# Nanobody variants against a GTA-gp10 family protein

The target was a GTA-gp10 family protein from Alphaproteobacteria.

Target sequence: MARQISGEVSLKVGRQVRRLRLEIGGILDLEDHFDMGLVPLLTTRLPECRLGDLAALLVAMTGGAPADEGARRTAAADIHEAGIATAAKAIARCLELTFSGSECSPVVEESVGKKPVRGRRAPSHPT

Starting nanobody (VHH), numbered sequentially along the chain: QVQLQESGGGLVQAGGSLRLSCAASGNTYGTSLMGWYRQAPGKEREFVAAIQRNGSTNYADSVKGRFTISRDNAKNTVYLQMNSLKPEDTAVYYCASIPSFYWGQGTQVTVSS

Predicted structure:
């Protein structure tokens, strides 16, 4: 499923490495947990860098249910051990990759002088 | 990694208009979701508007109908058209890449009564 657009990021927690990936099921679980859409979550809550919010994101990124309080407490401990700034950067990186569909950067295609329209290139994406 | 530069701020009378620009450079991978935030003196920074690469937009309730966010993907630039400005819109306006929150240095908007 996410193999082609994995959006996978590594987070070191002590001597272990957590693999972070946010799949569609994780997004739905986060939206249910926060009772808001993904974009409002990113724009209005995430800038506050609340440990509980970061923990819920980390749970969803490691295949757990963000509604599970025990999982969130374990994730919060992982964040503390990794360092909150380090963990926040990894979480943000994972969200960037997930949201952008794993594109490296926007590429100016034949749209110079015109607005790009993605629908014109169904089997590939412009670079 | 991404560098953001705001411009277009200034002094304007209430009811007037301004257009802000935010040019992104460097590693622009994280510009799929871009936003504007503002911070008034003595207040916390607050969300104003956001736009996705596909053109989808989100607005704070306080600016709906008055502000319009847009983007030119070829130029990696995001715009904020601000109409019907009020003194309470006075703030430093910041452009941000979301969710990494690389911030520009801000541009001052002052709305006089």
């Amino acid at each position: 499923m996410a193999r082609q657009i994995s959006g996978e990021v590594s987070l070191k927690v002590g001597r272990q490495v957590r693999r972070l990936r946010l799949e569609i099921g994780g997004i739905l679980d986060l939206e249910d947990h926060f009772d808001m859409g993904l974009v409002p979550l990113l724009t209005t809550r995430l800038p506050e860098c609340r440990l509980g919010d970061l923990a819920a994101l980390l749970v969803a990124m490691t295949g757990g249910a963000p509604a599970d309080e025990g999982a969130r407490r374990t994730a919060a401990a992982d964040i503390h051990e990794a360092g909150i700034a380090t963990a926040a950067k990894a979480i943000a990186r994972c969200l960037e990759l997930t949201f952008s569909g794993s594109e490296c950067s926007p590429v100016v295609e034949e749209s110079v002088g015109k607005k790009p329209v993605r629908g014109r290139r169904a089997p590939s994406h412009p670079t | 990694q991404v560098q953001l530069q705001e411009s277009g701020g200034g002094l304007v009378q209430a009811g007037g208009s301004l257009r802000l620009s935010c040019a992104a450079s460097g590693n622009t991978y994280g510009t799929s979701l871009m936003g504007w935030y503002r911070q008034a003196p003595g207040k916390e920074r607050e969300f104003v508007a956001a736009i996705q690469r596909n053109g989808s937009t989100n607005y704070a309730d306080s600016v709906k109908g008055r502000f319009t966010i847009s983007r030119d993907n070829a130029k990696n630039t995001v715009y904020l058209q601000m109409n019907s400005l009020k003194p309470e819109d006075t703030a430093v306006y910041y452009c941000a890449s979301i969710p990494s929150f690389y911030w520009g240095q801000g541009t001052q908007v002052t709305v006089s009564s």

All structures and binding outcomes described here were computational predictions, not measurements.

## 1. T28I, S32F and L33F

The first variant made three changes in the binder's CDR1. Thr28 had no steady target contact, Ser32 lay against target Phe99, and Leu33 touched target Val39, Leu42 and Phe99. Predicted binding was essentially unchanged, so the starting sequence remained the working design. In a shifted pose, the only steady contact among the new residues was between Phe33 and target Val39, and binder Gln52 left target Phe99. The contacts did not explain why these losses were tolerated.

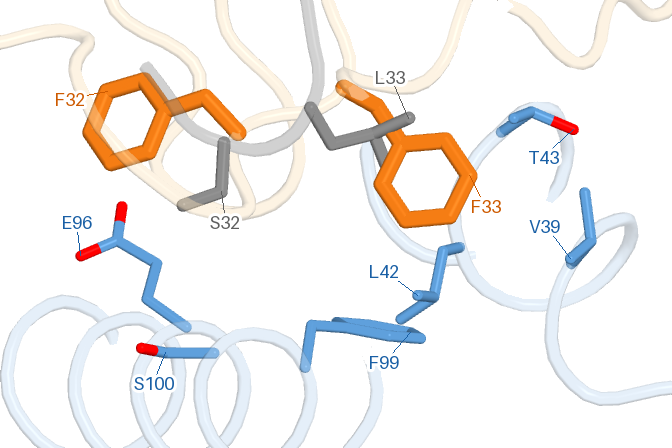
L33F and S32F are shown with old side chains in gray, new ones in orange, and target residues including Val39, Leu42 and Phe99 in blue. Only one of the repeated predictions is pictured each time, with dashes for its possible hydrogen bonds; the text goes by what most predictions agree on, which may be fewer bonds.

## 2. I98G

This change removed the side chain of CDR3 Ile98, which rested on target Leu42. Predicted binding was greatly reduced. Gly98 only grazed target Glu96, the pose moved, and binder Leu33 and Ser100 lost contacts. Glycine probably both removed nonpolar packing and loosened the loop.

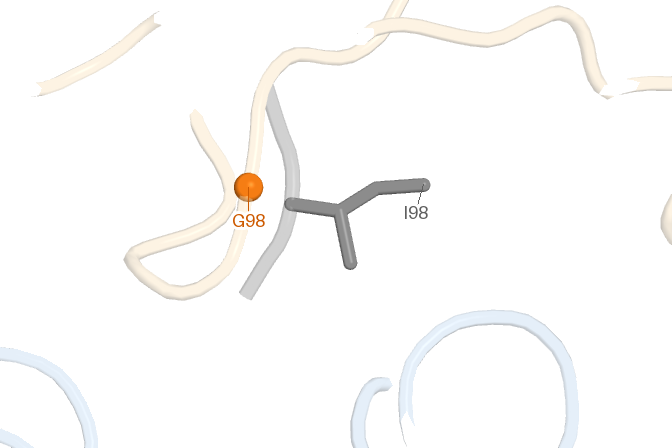
I98G is shown with the old binder laid onto the new pose.

## 3. G30S, P99L and F101L

Binder Gly30 had grazed target Glu96, while Pro99 touched target Ala92, Leu95 and Glu96, and Phe101 touched target Leu46 and Pro47. Together the changes improved predicted binding, and this variant became the working design.

In the new pose, binder Ser30 and Ser32 hydrogen-bonded to target Glu96. Leu99 lay against target Leu42, Leu95, Glu96 and Phe99, and Leu101 against target Leu46, Cys49, Ala88 and Ala92. Each leucine thus bridged two helical stretches of the target, plausibly burying nonpolar surface, although no single change could be credited.

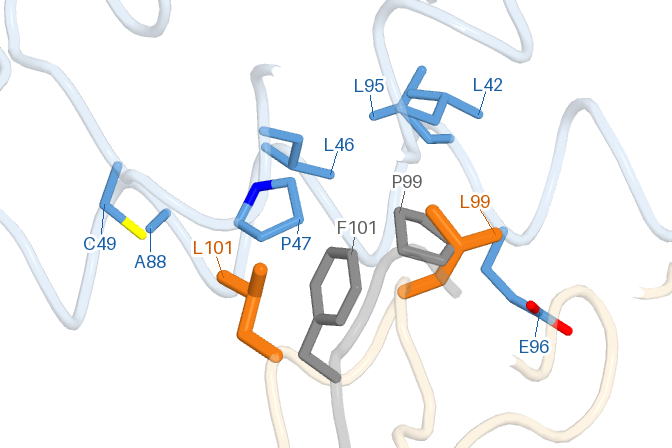
P99L and F101L are shown with target residues including Leu42, Leu46, Ala88 and Leu95.

## 4. L101I

Binder Leu101, which touched target Leu46, Cys49, Ala88 and Ala92, was replaced by its isomer. This reduced predicted binding. Ile101 touched target Leu46, Pro47 and Cys49 but neither alanine, suggesting that a side chain branching closer to the backbone could not span the site.

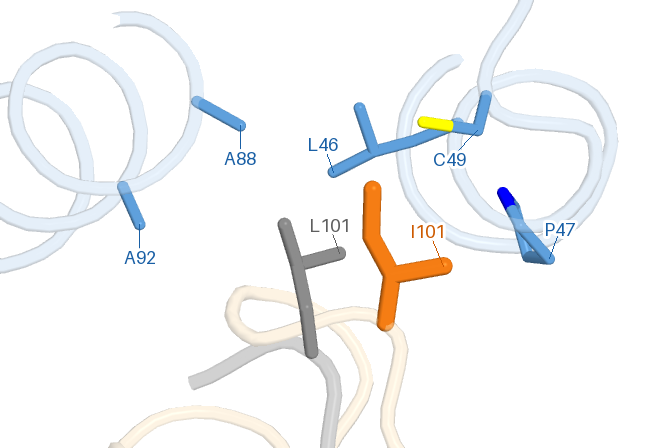
L101I is shown with target Leu46, Pro47, Cys49, Ala88 and Ala92.

## 5. L101W

The same leucine, between target Leu46 and the two alanines, became tryptophan. Predicted binding was about the same, and the change was not kept. Trp101 retained the leucine's partners, added target Pro47 and Leu54, and hydrogen-bonded to the backbone of target Leu46. The site apparently had room for a large ring after a shift in pose, but the extra contacts brought no clear benefit.

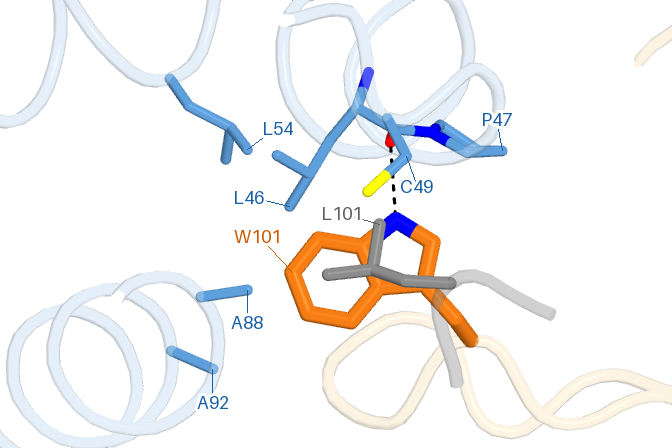
L101W is shown with target residues including Leu46, Leu54, Ala88 and Ala92.

## 6. L99V

Valine replaced binder Leu99, which touched target Leu42, Leu95, Glu96 and Phe99. A large reduction in predicted binding followed. The pose shifted, and Val99 kept only target Glu96. Though nonpolar, valine was probably too short to fill the space between the helices.

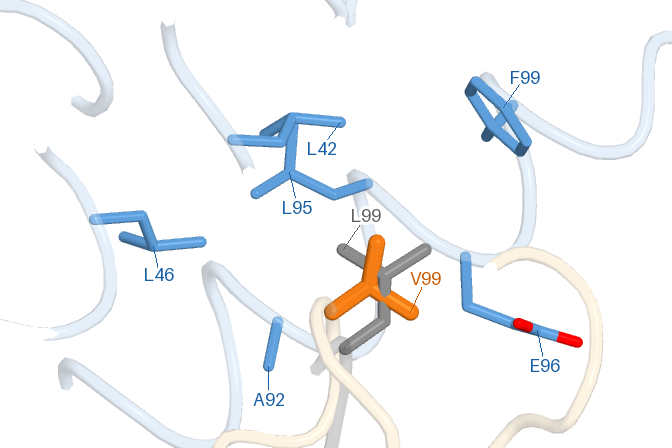
L99V is shown with target residues including Leu42, Leu95, Glu96 and Phe99.

## 7. S32M and L101Y

Binder Ser32 had hydrogen-bonded to target Glu96, and Leu101 had reached from target Leu46 and Cys49 to Ala88 and Ala92. With both replaced, predicted binding was effectively unchanged, and the working design stood. Tyr101 had the same partners as leucine, while Met32 lay against target Glu96, Phe99 and Ser100. That packing may have offset the lost hydrogen bond.

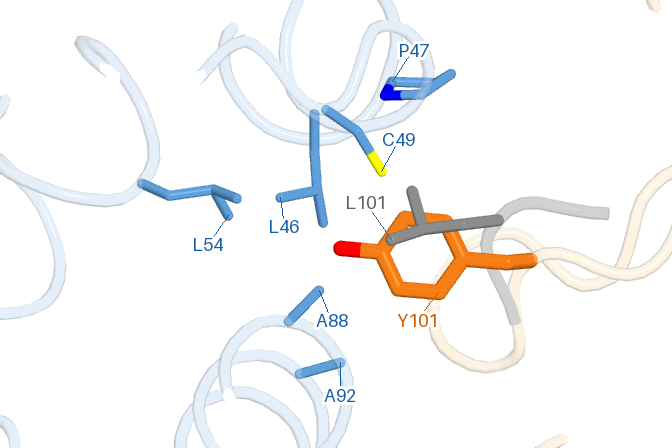
L101Y is shown with target residues including Leu46, Cys49, Ala88 and Ala92.

## 8. L33I and A50Y

Binder Leu33 had rested on target Leu42, and Ala50 in CDR2 had lightly touched target Thr43. Predicted binding was sharply reduced. The variant could not be placed reliably on the target, leaving no contacts to interpret. Crowding by tyrosine or a poor fit of isoleucine could have been responsible.

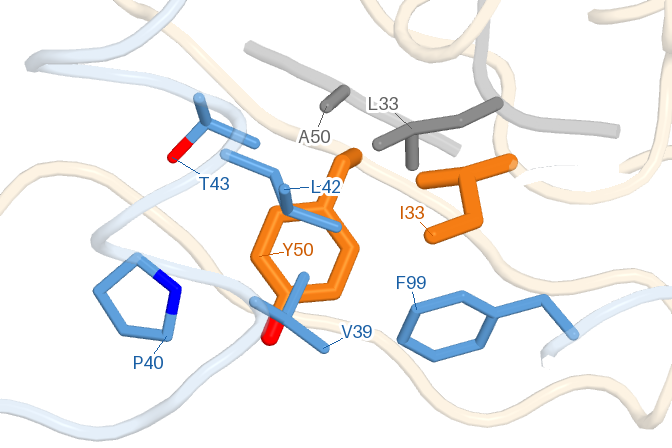
L33I and A50Y are shown with target residues including Val39, Leu42 and Thr43.

## 9. L99F and L101M

Both CDR3 leucines were changed: Leu99, which bridged target Leu42 and Leu95, and Leu101, which bridged target Leu46 and the alanines. The pair left predicted binding roughly unchanged and was not retained. Binder Phe99 kept all of the leucine's partners, and Met101 still touched target Leu46 and Ala92. Other nonpolar side chains thus seemed adequate if they reached both helices.

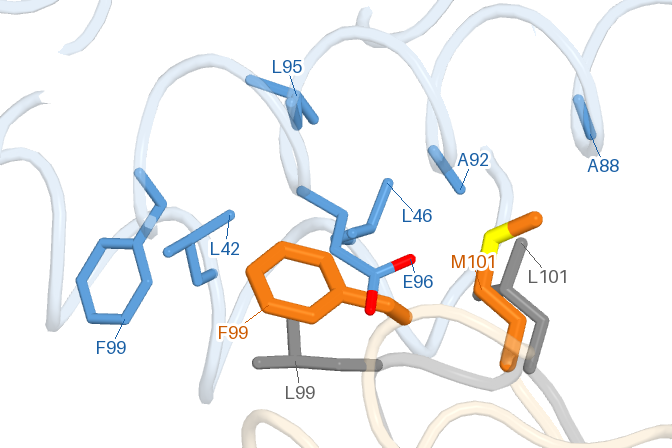
L99F and L101M are shown with target residues including Leu42, Leu46, Ala92 and Leu95.

## 10. L99S

Serine replaced binder Leu99, which sat among target Leu42, Leu95, Glu96 and Phe99. Predicted binding was greatly reduced. Ser99 touched only target Glu96, and in the shifted pose binder Ser30 lost its hydrogen bond while binder Glu44 approached the like-charged target Glu48. As with valine, lost nonpolar packing was the likely cause.

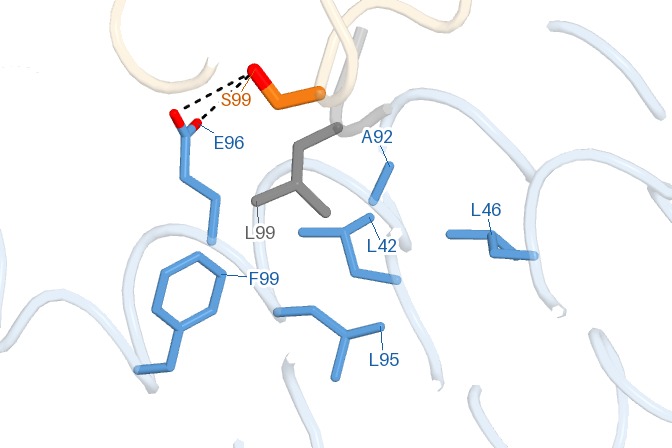
L99S is shown with target residues including Leu42, Leu95, Glu96 and Phe99.

## 11. L33F, L99F and L101D

Binder Leu33 and Leu99 had both touched target Leu42, and Leu101 had occupied the site around target Leu46 and Ala92. The combination strongly reduced predicted binding. Both new phenylalanines kept the earlier contacts, but Asp101 only brushed target Pro47 and Cys49. Since L33F and L99F had appeared in tolerated variants, a short, charged side chain in a nonpolar site was the likeliest cause, though it was not tested alone.

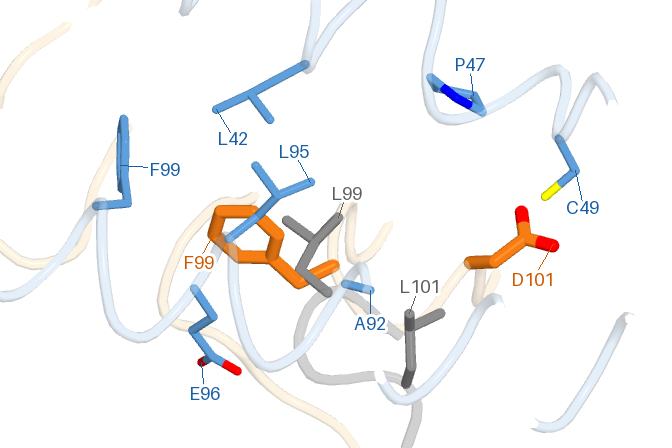
L99F and L101D are shown with target residues including Leu42, Pro47, Cys49 and Leu95.

## 12. S32F

Binder Ser32, hydrogen-bonded to target Glu96, became phenylalanine. No clear change in predicted binding resulted, and serine was kept. Phe32 lay against target Glu96, Phe99 and Ser100, while binder Leu99 lost target Leu95 and Phe99. Gains and losses may have cancelled.

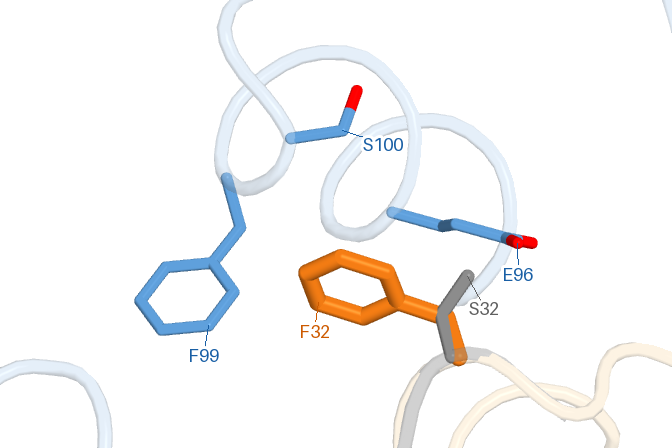
S32F is shown with target Glu96, Phe99 and Ser100, with the old binder laid onto the new pose.

## 13. I98D

Aspartate replaced binder Ile98, which in the working design only skimmed target Leu42, Thr43 and Leu46. Predicted binding was reduced by a wide margin. Asp98 made similarly faint contacts with target Leu42, Leu46 and Pro47, and binder Leu99 lost target Phe99. These small differences explained little, but a charge beside nonpolar residues was probably costly, and isoleucine may have supported the loop.

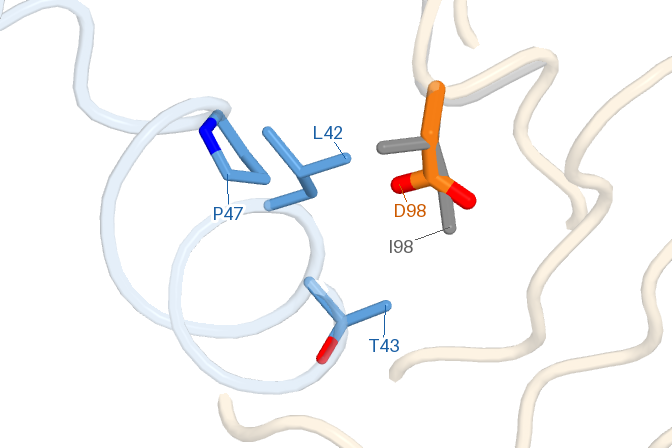
I98D is shown with target Leu42, Thr43 and Pro47, with the old binder laid onto the new pose.

## 14. S30H and L99V

Binder Ser30 had hydrogen-bonded to target Glu96, and Leu99 had bridged target Leu42 and Leu95. Predicted binding was reduced. His30 only grazed target Glu96, and Val99 touched target Leu95 and Glu96 but again missed Leu42. The loss was milder than with L99V alone, perhaps because the shifted pose gave binder Ser32 and Ser100 new hydrogen bonds to target Glu96.

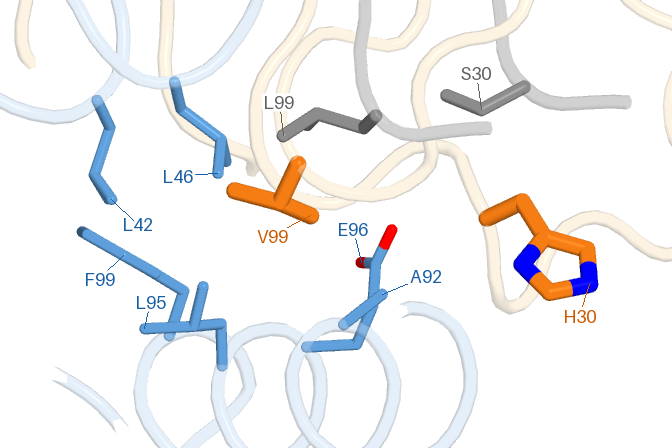
L99V and S30H are shown with target residues including Leu42, Leu95 and Glu96.

## 15. S32H, L33Q and N58F

Binder Ser32 had hydrogen-bonded to target Glu96, Leu33 had rested on target Leu42, and Asn58 in CDR2 had brushed target Val39. This variant showed greatly reduced predicted binding and yielded no reliable pose. Polar glutamine may have suited target Leu42 poorly, but the three effects could not be separated.

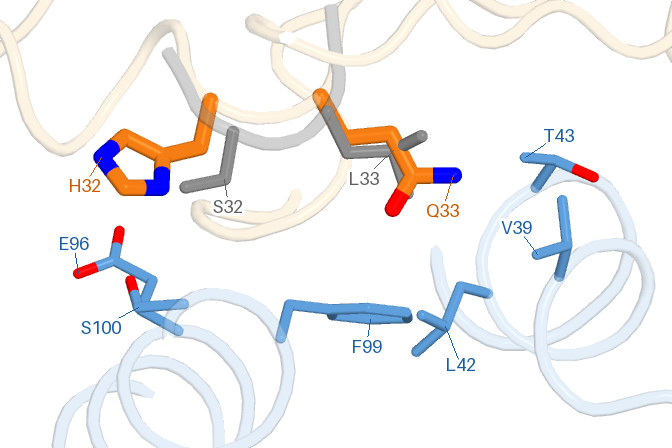
S32H and L33Q are shown with target residues including Val39, Leu42, Glu96 and Phe99.

## 16. T31D

Thr31 in CDR1, which had no steady target contact, became aspartate. Predicted binding improved, and the change entered the working design. The pose shifted, but Asp31 also lacked a steady partner, so the contacts did not explain the gain.

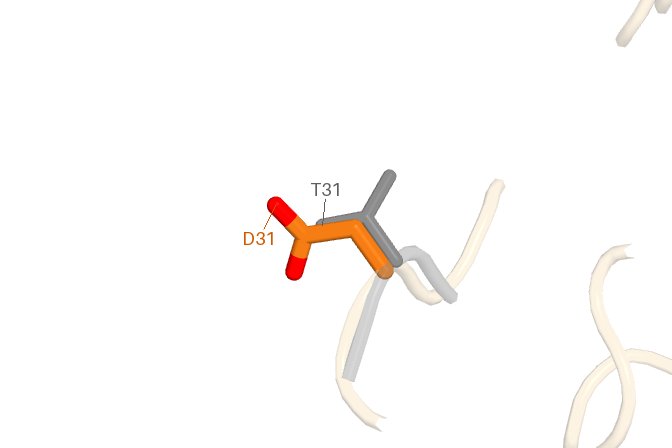
T31D is shown with the old binder laid onto the new pose.

## 17. Y29D and N58S

In the working design, binder Tyr29 had no steady target contact and Asn58 brushed target Val39. Changing both improved predicted binding, and both changes were kept. Asp29 lightly touched target Arg93 and Glu96, and Ser58 still brushed target Val39. As the pose shifted, binder Ser30 moved its hydrogen bond from target Glu96 to Arg93, and binder Asp31 came near the like-charged Glu96. Attraction between Asp29 and target Arg93 may have helped, but neither change was tested alone.

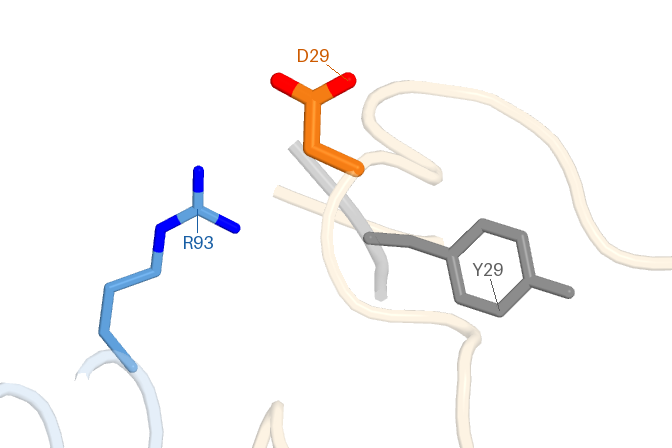
Y29D is shown with target Arg93, with the old binder laid onto the new pose.

## Final design and the target's preferences

Variant 17 was the best design, with predicted binding greatly improved over the start and a confidently modelled interface. It carried Y29D, G30S, T31D, N58S, P99L and F101L.

Final sequence: QVQLQESGGGLVQAGGSLRLSCAASGNTDSDSLMGWYRQAPGKEREFVAAIQRNGSTSYADSVKGRFTISRDNAKNTVYLQMNSLKPEDTAVYYCASILSLYWGQGTQVTVSS

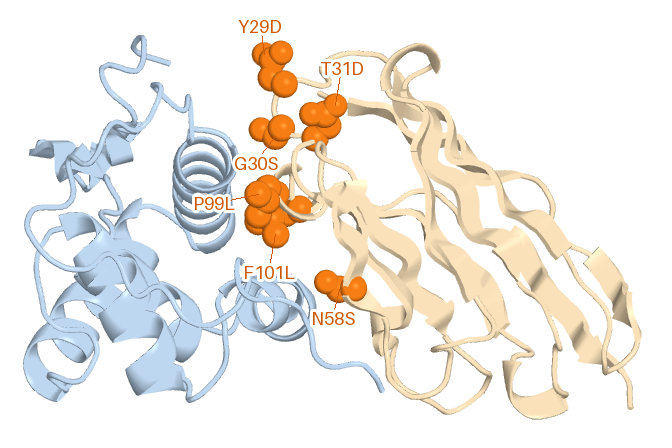
The final complex is shown with the target in pale blue, the binder in pale orange, and side chains that differ from the start as orange spheres.

The predictions favored a CDR3 that bridged the target's helices with nonpolar side chains. Binder position 99 needed to reach target Leu42 and Leu95, as leucine and phenylalanine did and valine and serine did not. Position 101 favored an uncharged side chain spanning target Leu46 and Ala92. Leucine sufficed, variants with tryptophan, tyrosine or methionine did about as well, and isoleucine fell short. Ile98 was preferred to glycine or aspartate despite its light contacts.

Around this core, binder Leu33 touched target Leu42, binder Gln52 touched target Phe99, and framework Tyr37, Phe47 and Trp103 covered target Thr43, Thr44 and Pro47. At the charged edge, binder Ser30 hydrogen-bonded to target Arg93, binder Ser32 and Arg53 engaged target Glu96, and binder Ser100 made a backbone hydrogen bond with target Lys89. The favored designs carried small polar or acidic residues at binder positions 29 to 31, while position 32 tolerated bulk. The predictions argued against short side chains at 99, aspartate at 98 and probably at 101, and, less certainly, pairing a change at Leu33 with a large aromatic residue at 50 or 58.